An antibody Fv on an F5/8 type C domain from Planctomycetota, followed mutation by mutation

The surface covered by this binder is a mixed one: a greasy floor of valine, phenylalanine, isoleucine and methionine side chains, ringed by loops that carry several acidic residues and some exposed backbone. It belongs to an F5/8 type C domain-containing protein from Planctomycetota, and the sequence below may be only one domain of it. The binder is an antibody Fv, with a heavy variable chain (VH) and a light variable chain (VL). Structures and outcomes alike were computed, not measured, so whether any of these designs really binds is unknown.

Target sequence: MQHVTIDLGEEHEIYAVVLWHFHKQARVYFDVIVQVAKDKDFIDSVTVFNNDIDNSAGQGVGEDMHYVETNEGLLIDAKGVRGRYVRCYSNGNSANDLNHYIEVEVWGK

Starting design, VH and VL: VH: QVQLQESGPGLVAPSQSLSITCTVSGFSLTDRFINWVRQPPGKGLEWLGMILSKGRTAYNSALKSRLSISKDNSKSQVFLKMNSLHTDDTARYYCARLKRTQLDYWGQGTTLTVSS VL: DIVLTQSPASLSASVGETVTITCRASGNLYYVLAWYQQKQGKSPQLLVYSASKLADGVPSRFSGSGSGTQYSLKINSLQPEDFGSYYCQHQLGTSMTFGGGTKLEIK

Predicted starting complex, target first:
């Protein structure tokens, strides 16, 4: 299980997050969790995507479906949640245990 | 220890309804998805549907109109209901636990015979 | 929905032989393919997940491989306890499917 955190510098109204893993071929990524917080320690964070259906990361039980990630990435509707920090967890993929390089785009006001 | 155990009526008449119970132990139904799978005598496995940790359901599209899956988290029980039974519904019925995209623990199964 | 076609439907082999069972899909599975063993009168048990990873406690004589639309289960040096039926399975989103099965019988 690995994660990356992005500091947006100030609070924003976030309506979309797009997430990519580096890969040559499309594959399914496991235990993908995306959280938004106002605080750098993620106190009172909001989860906007979670397919960790057995809570192996301890970040809450997810009900989002497993997805095939292509070079177009994963588009997440963040529904206008306000926050400054965005954190993305990942725990391997259908081909291997590597998370690869993770890139995140955040769209908001 | 993770365990799943099915119990049901054994024999049911055509056109009646089926209710089978899956009782689980060693984990919480709030933390796992449970699937139902059946196997007619001498034949292969057929996925029926699942219930997610927070209670949402999904069904095999060919059987969706006759199926209902529910659960009682406090009793550690999952329920499969099937209406309008045919003799073709004669099978062994299993519940099984989902881990990512596969079924890691299965019950022993319970046999349903649909006969006059 | 994805359709999984297993071959052969049945297979006879002797203890000590090596056998290969195949699972062909109607679309790309992206390695999301599991194999189950079902001994006669018993429930299925997970053998392989993610195409090639062995479930806990599964002997190393079992191996899975494949990509795209074609996957295989290989059993080296068959033991008496390996006879039974084998099923491949795919799940993505809210849909799960099984192959038709392969019955492995003692020669």
């Amino acid at each position: 299980m690995q994660h990356v955190t992005i500091d947006l510098g100030e609070e924003h109204e976030i309506y979309a997050v797009v997430l990519w893993h580096f890969h040559k071929q499309a594959r399914v990524y496991f235990d993908v969790i995306v959280q938004v917080a106002k605080d750098k320690d993620f106190i009172d964070s909001v989860t906007v995507f979670n397919n960790d259906i057995d809570n192996s990361a301890g970040q809450g039980v997810g009900e989002d479906m497993h997805y095939v990630e292509t070079n177009e990435g994963l588009l997440i509707d963040a529904k206008g949640v306000r926050g400054r920090y965005v954190r993305c967890y990942s725990n391997g993929n259908s081909a291997n245990d590597l998370n690869h390089y993770i890139e995140v785009e955040v769209w908001g006001k | 220890q993770v365990q799943l155990q099915e119990s049901g009526p054994g024999l049911v008449a055509p056109s009646q309804s089926l209710s089978i119970t899956c009782t689980v132990s060693g984990f919480s139904l709030t933390d796992r998805f449970i699937n139902w799978v059946r196997q007619p005598p001498g034949k292969g496995l057929e996925w029926l549907g699942m219930i997610l940790s927070k209670g949402r359901t999904a069904y095999n599209s060919a059987l969706k109109s006759r199926l209902s899956i529910s659960k009682d988290n406090s009793k550690s029980q999952v329920f499969l209901k099937m209406n309008s039974l045919h003799t073709d519904d004669t099978a062994r019925y299993y519940c099984a636990r989902l881990k990512r995209t596969q079924l890691d623990y299965w019950g022993q199964g319970t046999t349903l015979t649909v006969s006059s | 929905d994805i359709v999984l076609t297993q071959s052969p439907a049945s297979l006879s082999a002797s203890v000590g032989e090596t056998v290969t069972i195949t699972c062909r899909a109607s679309g790309n599975l992206y390695y999301v393919l599991a194999w189950y063993q079902q001994k006669q009168g018993k429930s299925p048990q997970l053998l392989v997940y993610s195409a090639s990873k062995l479930a806990d406690g599964v002997p190393s004589r079992f191996s899975g491989s494949g990509s795209g639309t074609q996957y295989s289960l290989k059993i080296n040096s068959l033991q008496p306890e390996d006879f039974g039926s084998y099923y491949c399975q795919h799940q993505l989103g809210t849909s799960m499917t099984f192959g038709g099965g392969t019955k492995l019988e003692i020669k």

Residues are numbered sequentially along each chain, not by an antibody numbering scheme. In the starting model, VH Arg100 reached target Phe30 and Asp31 and also hydrogen-bonded to the backbone of target Asn91. VH Phe33, Leu52, Ser53 and Lys54 gathered around target Glu63, with Phe33 also on Ile53. On the other side, VL Tyr30 and Tyr31 lay along target Ala26, Val68, Ser94 and Ala95, VL Val32 and Leu92 met target Val28, and VL Lys53 paired with target Asp97. Each round below changed a few residues at once and was compared with the working design, meaning the best one so far.

The first round combined VH T101Y in CDR-H3, VL Y30M in CDR-L1 and VL K53R in CDR-L2. Model output for the three together: strongly impaired binding to the target. Before the change, VH Thr101 packed against target His66, VL Tyr30 sat on target Ala26 and Val68 while its backbone hydrogen-bonded to Ser94, and VL Lys53 made a salt bridge with Asp97. Afterward none of the three could be placed reliably. Losing the aromatic ring at VL 30 may have contributed, but the round cannot separate the mutations. The working design stayed as it was.

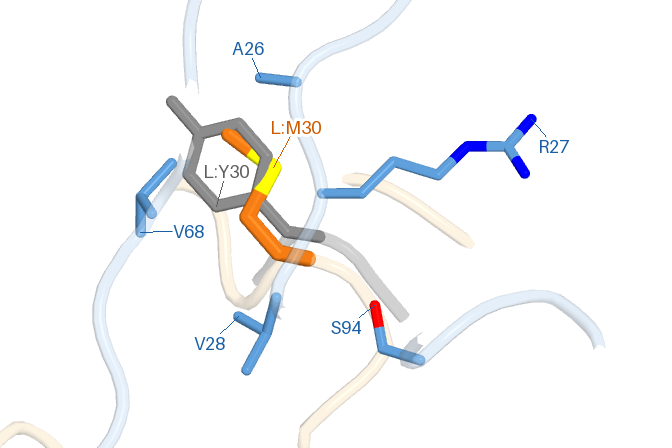
VL Y30M near target Ala26, Arg27, Val28, Val68 and Ser94, with the old side chain in gray, the new one in orange and the target in blue. The close-ups each come from a single predicted structure, whose polar contacts are dashed; the text counts only contacts that most of the models share.

Round two paired VH G55R in CDR-H2 with VL Y30L. Against the working design, the pair was predicted to lose on binding by a wide margin. VH Gly55 had only grazed target Glu63, whereas VL Tyr30 was a substantial contact on target Ala26 and Val68. Neither replacement settled into a dependable position. Leucine is greasy like methionine and equally lacks a ring, so the same tentative explanation applies. Neither mutation was kept.

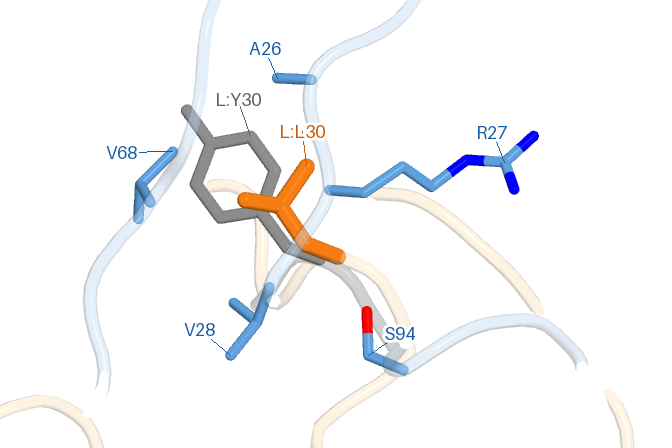
VL Y30L near target Ala26, Arg27, Val28, Val68 and Ser94.

Round three joined VH L52K in CDR-H2 to VL T94E in CDR-L3. With both acquired, the complex was predicted to be about as stable as before. VH Leu52 had packed on target Glu63; Lys52 still did, and its side chain added a hydrogen bond to that residue's backbone. VL Glu94 rested on target Met65 just as Thr94 had. VH Phe33 and Met50 also gained contact with Met65, and VL Leu92 with Val68. These additions brought no clear predicted gain, and the contacts do not say why. The working design was unchanged.

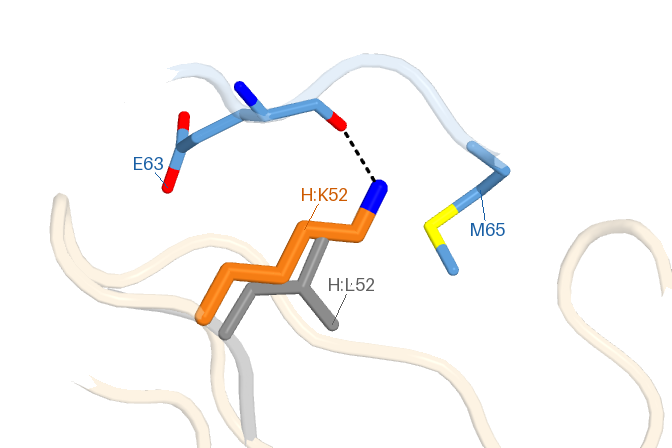
VH L52K near target Glu63 and Met65.

Round four brought VH F33Y in CDR-H1 together with VL Y31W in CDR-L1. Predicted binding was up against the working design, by a clear margin. VH Phe33 had packed on target Ile53 and Glu63; Tyr33 kept Ile53 and used its side chain to hydrogen-bond to the backbone of Gly62. VL Tyr31 had touched target Ser94 and Ala95; Trp31 kept both and spread onto Gln25 and Arg27. The larger aromatic surface of tryptophan probably helped, although the two mutations were not tested apart. Both were carried forward.

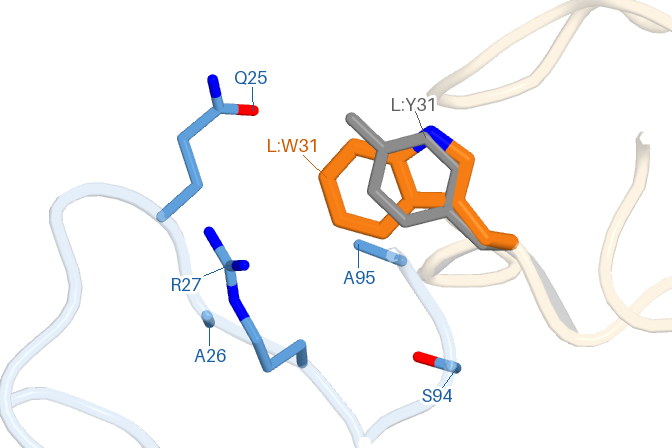
VL Y31W near target Gln25, Ala26, Arg27, Ser94 and Ala95.

Round five tried VH T30I in CDR-H1 with VH G55R in CDR-H2. Carrying them, the binder was expected to bind much like the working design. VH residue 30 made only glancing contact with target Val61 as either threonine or isoleucine, and Arg55 found no lasting partner on the target. Its neighbor, VH Arg56, did pick up packing and a salt bridge with target Glu63. Since the mutated side chains themselves touched so little, a flat result is unsurprising. The working design did not change.

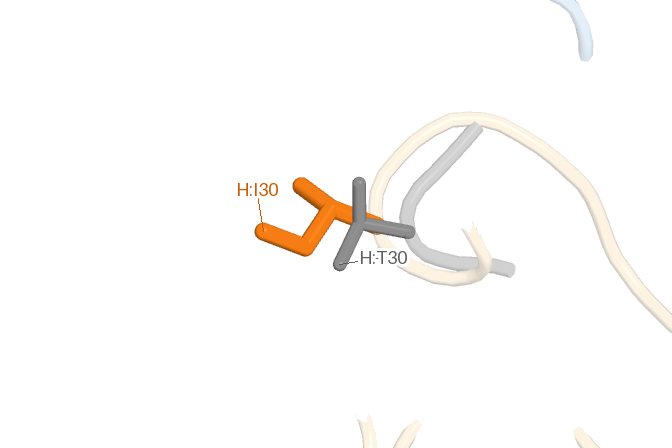
VH T30I, with no target residue close enough to be drawn.

Round six changed both CDR-H3 and CDR-L3, with VH R100N and VL L92G. Model output for the pair: binding to the target severely impaired. VH Arg100 had packed on target Phe30, formed a salt bridge with Asp31 and hydrogen-bonded through its side chain to the backbone of Asn91. VL Leu92 had packed on target His66. No trustworthy placement emerged for either new residue. Asparagine has no positive charge to offer Asp31, a plausible part of the loss, while glycine gives up leucine's whole side chain. Both mutations were dropped.

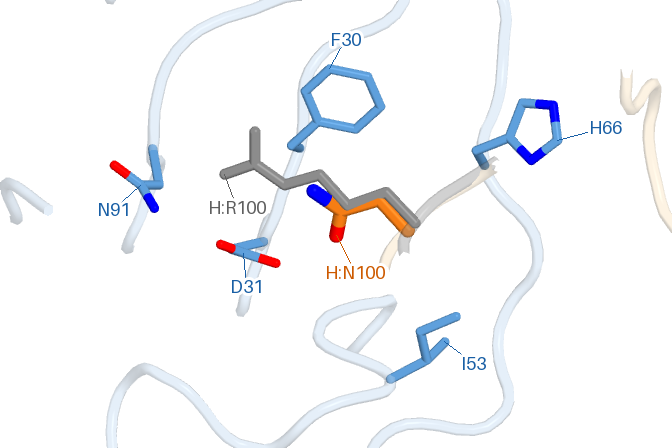
VH R100N near target Phe30, Asp31, Ile53, His66 and Asn91.

Round seven put VH Y33M and VH R100Y together. Against the working design, this pair was predicted to lose heavily on binding. At stake were VH Tyr33's packing on target Ile53 and its bond to the Gly62 backbone, along with all of Arg100's contacts. The model gave no reliable position for Met33 or Tyr100. Tyrosine is large and can hydrogen-bond, but like asparagine it cannot supply arginine's positive charge. The working design was retained.

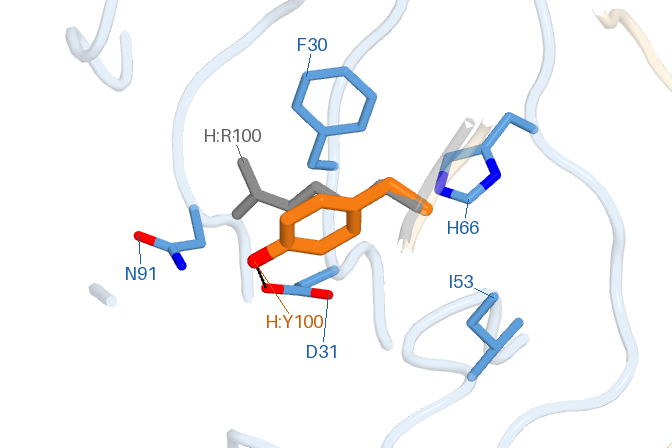
VH R100Y near target Phe30, Asp31, Ile53, His66 and Asn91.

Round eight made three modest swaps: VH D31E in CDR-H1, VH K54S in CDR-H2 and VL S50T in CDR-L2. With all three acquired, the complex was predicted to be more stable, by a clear margin. VH Glu31 kept the charge of Asp31 and the same light touch on target Ile53, Asp54 and Val61. VH Lys54 had packed on target Glu63 and hydrogen-bonded to it through its backbone; Ser54 kept the backbone bond and added one from its side chain. VL Thr50 now packed on target Phe30, which Ser50 had only brushed. Nearby, VH Ser53 and Arg56 gained polar contacts with Glu63, and VL Leu92 regained Val28. The small hydroxyl side chain at VH 54 seems to suit the acidic Glu63, though credit cannot be divided among the three. All were carried forward.

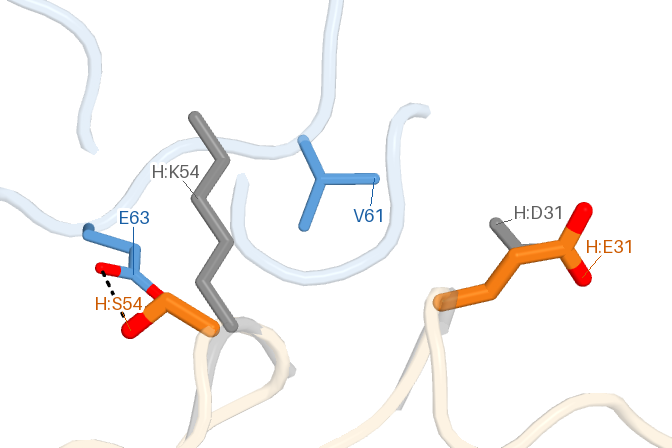
VH K54S and VH D31E near target Val61 and Glu63.

Round nine returned to VH R100N, this time with VL V32H in CDR-L1. Predicted binding was far down against the working design. VH Arg100 had held target Phe30, Asp31 and Asn91 as before, and VL Val32 had packed on target Val28. Neither replacement was placed with any confidence. The missing positive charge at VH 100 is again a reasonable suspect, while histidine is more polar than the valine it replaced beside a greasy target residue. The working design stood.

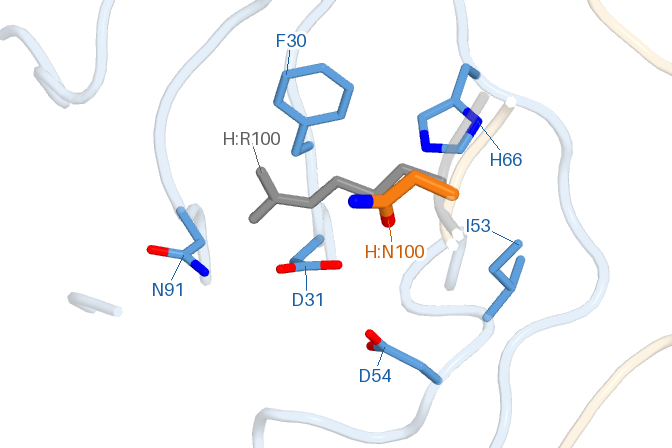
VH R100N near target Phe30, Asp31, Ile53, Asp54, His66 and Asn91.

Round ten altered CDR-L3 alone, with VL Q91G and VL T94E. Carrying both, the binder was expected to bind clearly better than the working design. VL residue 91 had no lasting contact with the target before or after, and VL Glu94 packed on target Met65 just as Thr94 had. The visible change lay between them: VL Leu92 gained a backbone-to-backbone hydrogen bond with target His66 and gave up its packing on Val28. That bond may account for some of the gain, but the contacts explain it only partly. Both mutations joined the working design.

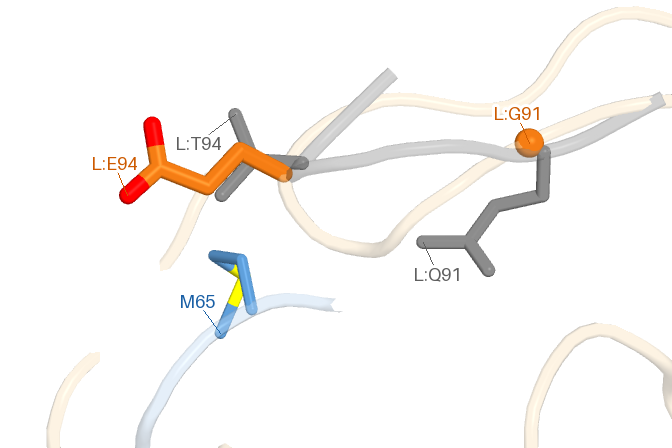
VL T94E and VL Q91G near target Met65.

Round eleven tested VH L52F with VL W31D. Model output for the two: impaired binding to the target, by a clear margin. VH Phe52 shifted its packing from target Glu63 to Met65. VL Trp31 had covered target Gln25, Arg27, Ser94 and Ala95, but Asp31 kept only Ser94, and VL Tyr30 lost its touch on Arg27. VL Leu92 did regain Val28. The smaller, non-aromatic aspartate gave up much of tryptophan's contact surface, a likely contributor to the loss. Neither mutation was kept.

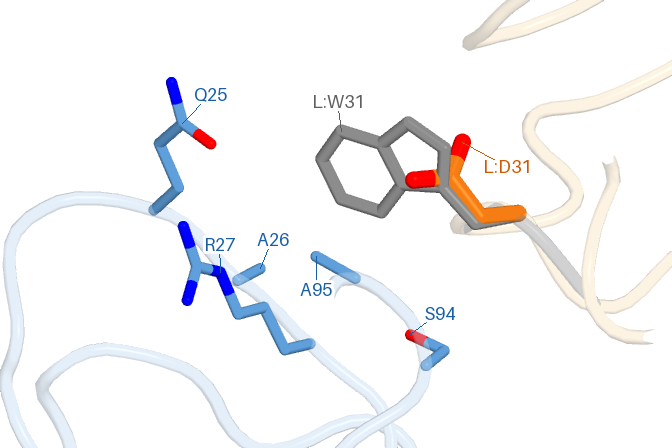
VL W31D near target Gln25, Ala26, Arg27, Ser94 and Ala95.

Round twelve combined VH L98Y in CDR-H3 with VL Y30K. Against the working design, the pair was predicted to lose by a large margin. VH Leu98 had packed on target Ile53, and VL Tyr30 on target Ala26, Arg27 and Val68. Neither new residue had a dependable modelled position. Lysine, like methionine and leucine, lacks tyrosine's ring, and it also brings a positive charge close to target Arg27. The working design was left alone.

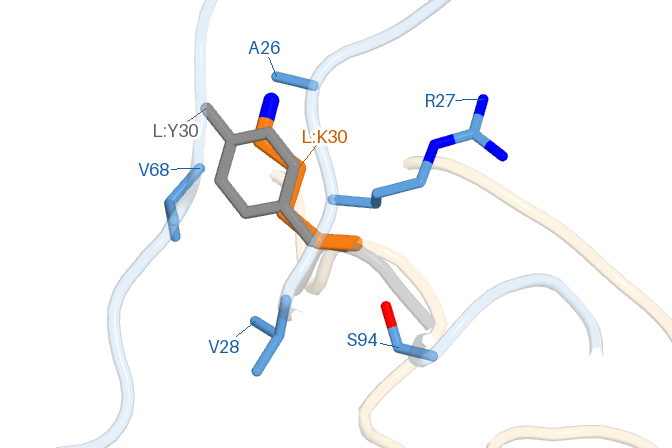
VL Y30K near target Ala26, Arg27, Val28, Val68 and Ser94.

Round thirteen replaced three VH residues, with R32F and Y33S in CDR-H1 and R100Y in CDR-H3. With these acquired, the complex was predicted to be much less stable. VH Arg32 had packed on target Asp54, Tyr33 had bridged Ile53 and Gly62, and Arg100 had its usual set of partners. None of the replacements could be positioned reliably. Two positive charges were removed from beside acidic target residues, which may explain part of the drop. Nothing was carried forward.

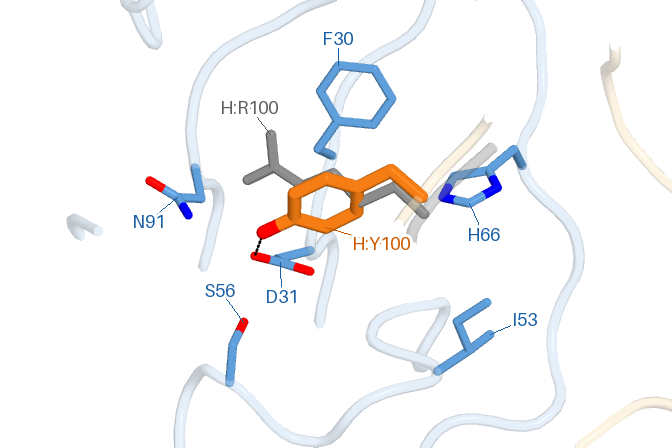
VH R100Y near target Phe30, Asp31, Ile53, Ser56, His66 and Asn91.

Round fourteen changed neighbors in CDR-L1, with VL W31M and VL V32I. Predicted binding was clearly down against the working design. VL Met31 kept only target Ser94 out of tryptophan's four partners. VL Ile32 held Val28 and even added Phe30 and Ser94, but VL Tyr30 lost Arg27 and VL Thr50 lost Phe30. As with aspartate, the lost aromatic surface at VL 31 probably mattered more than the contacts gained next door. The working design was kept.

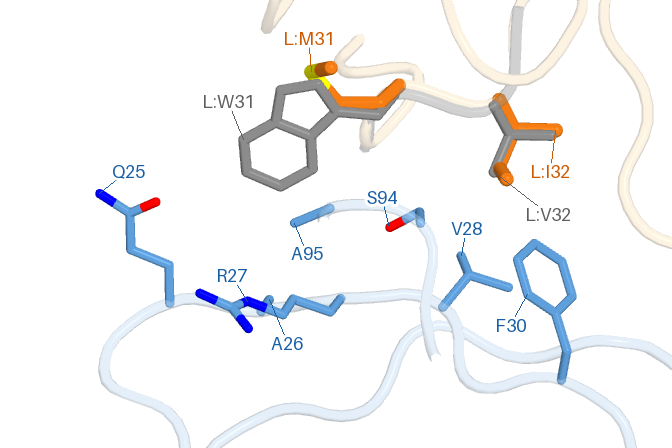
VL W31M and VL V32I near target Gln25, Ala26, Arg27, Val28, Phe30, Ser94 and Ala95.

Round fifteen set VH L52H beside VL T50R. Carrying them, the binder was expected to bind about as well as the working design. VH His52 exchanged packing on target Glu63 for a hydrogen bond to it. VL Arg50 reached much further than Thr50, packing on target Phe30, Ser94 and Asn96, hydrogen-bonding to the backbones of Asn93 and Asn96, and forming a salt bridge with Asp97. However, VL Lys53 lost its own salt bridge with Asp97, and VH Ser54 lost its backbone bond to Glu63. The new contacts may simply have offset the lost ones. Neither mutation was adopted.

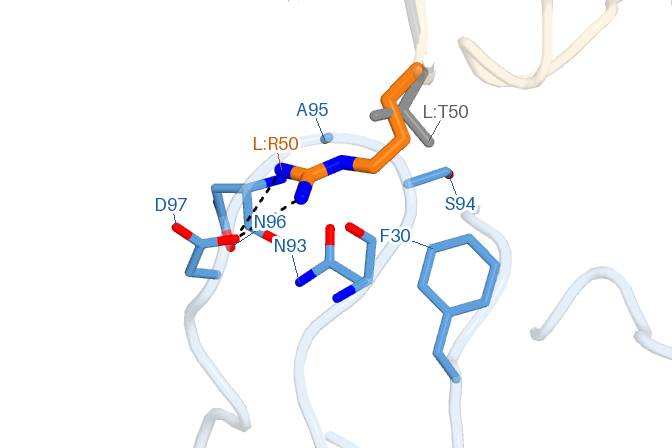
VL T50R near target Phe30, Asn93, Ser94, Ala95, Asn96 and Asp97.

Round sixteen grouped VH Y33Q, VH S54N and VL K53R. Model output for the trio: impaired binding to the target, again by a clear margin. VH Gln33 still packed on target Ile53 but now hydrogen-bonded to that residue's backbone instead of Gly62's. VH Asn54 packed on Glu63 without serine's hydrogen bonds. VL Arg53 preserved the salt bridge with Asp97, as its matching charge would allow. Elsewhere, VH Leu52 came off Glu63 and VL Leu92 lost its backbone bond with His66. The lost polar contacts fit the decline, but no single mutation can be blamed. The working design remained.

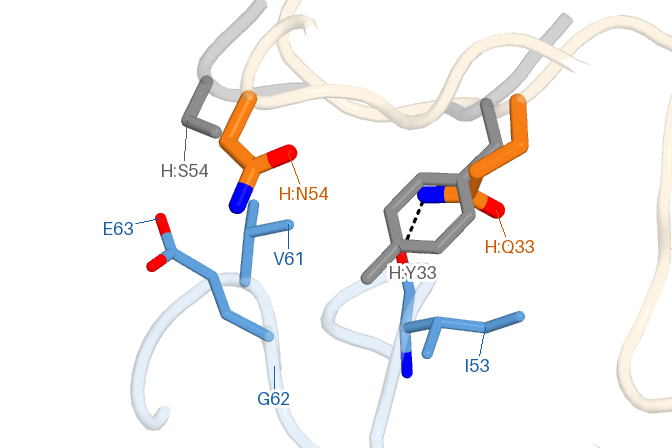
VH Y33Q and VH S54N near target Ile53, Val61, Gly62 and Glu63.

Round seventeen placed two phenylalanines in VH, Y33F and L52F. Against the working design, the pair was predicted to tie on binding. Phe33 gave up the hydrogen bond to the Gly62 backbone but packed on target Ile53, Val61 and Glu63, while Phe52 kept leucine's contact with Glu63. Added packing may have compensated for the lost polar contact. The working design did not change.

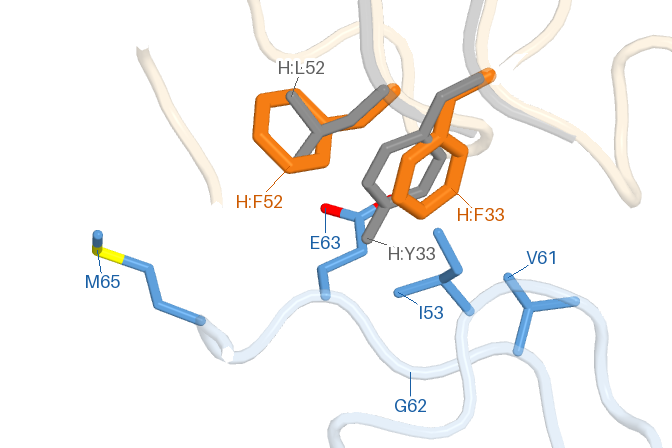
VH Y33F and VH L52F near target Ile53, Val61, Gly62, Glu63 and Met65.

Round eighteen revisited VH Y33Q, now with VL E94F. With both acquired, the complex was predicted to be about as stable as before. VH Gln33 again packed on target Ile53 and hydrogen-bonded to its backbone, and VL Phe94 sat on target Met65 as Glu94 had. With the main contacts replaced by similar ones, little change is reasonable. Neither mutation was taken up.

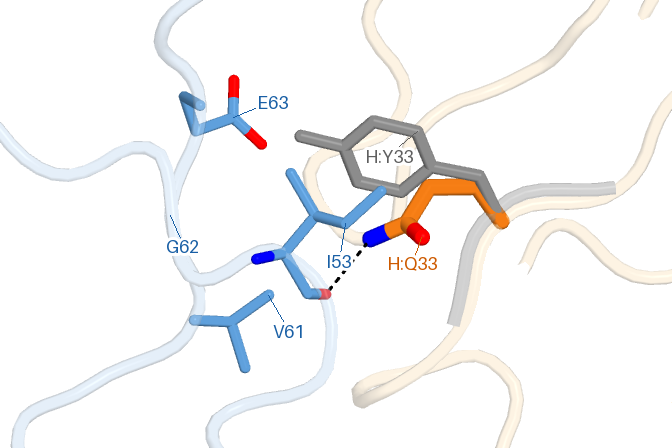
VH Y33Q near target Ile53, Val61, Gly62 and Glu63.

The best design overall was therefore the one reached in round ten. It differs from the start by D31E, F33Y and K54S in VH and by Y31W, S50T, Q91G and T94E in VL. Its predicted binding is far better than the starting design's, and its modelled interface is held with moderate confidence.

Final design, VH and VL: VH: QVQLQESGPGLVAPSQSLSITCTVSGFSLTERYINWVRQPPGKGLEWLGMILSSGRTAYNSALKSRLSISKDNSKSQVFLKMNSLHTDDTARYYCARLKRTQLDYWGQGTTLTVSS VL: DIVLTQSPASLSASVGETVTITCRASGNLYWVLAWYQQKQGKSPQLLVYTASKLADGVPSRFSGSGSGTQYSLKINSLQPEDFGSYYCQHGLGESMTFGGGTKLEIK

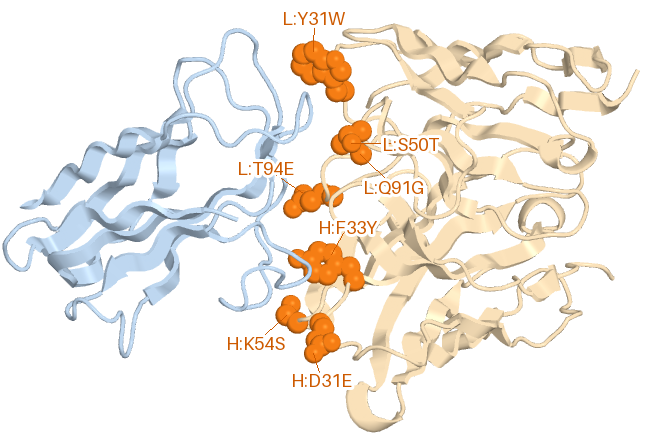
The whole final complex, with the target in pale blue, the binder in pale orange and the side chains that differ from the start as orange spheres.

The predictions favor a binder that meets this target with two firm anchors. One is a positively charged arginine at VH 100, set against target Phe30, Asp31 and the Asn91 backbone. The other is an aromatic tyrosine at VL 30, over target Ala26, Arg27 and Val68. Every round that changed either residue was predicted to fail badly, whether VH 100 became asparagine or tyrosine, or VL 30 became methionine, leucine or lysine. Other mutations were always present, so the pattern is strong but not isolated.

Beside them, VL 31 appears to want a broad aromatic side chain: tryptophan came in with a predicted gain, and both rounds that removed it were predicted to lose. A small hydroxyl residue at VH 54 suits target Glu63 in the model, and asparagine there came with a loss, though in mixed company. A positive charge at VL 53 keeps the salt bridge with target Asp97, and arginine can make it too.

Other positions look more forgiving. VH 52 accepted lysine, histidine or phenylalanine without clear harm in at least one round each, and VL 94 sat on target Met65 as threonine, glutamate or phenylalanine. At VH 33, phenylalanine and glutamine each managed a predicted tie, so tyrosine's hydrogen bond looks useful rather than essential. What the predictions advise against most clearly is giving up the charge at VH 100 or the ring at VL 30, and next to that, shrinking VL 31. They also caution that new contacts do not guarantee a gain, since several rounds added some and came out no better.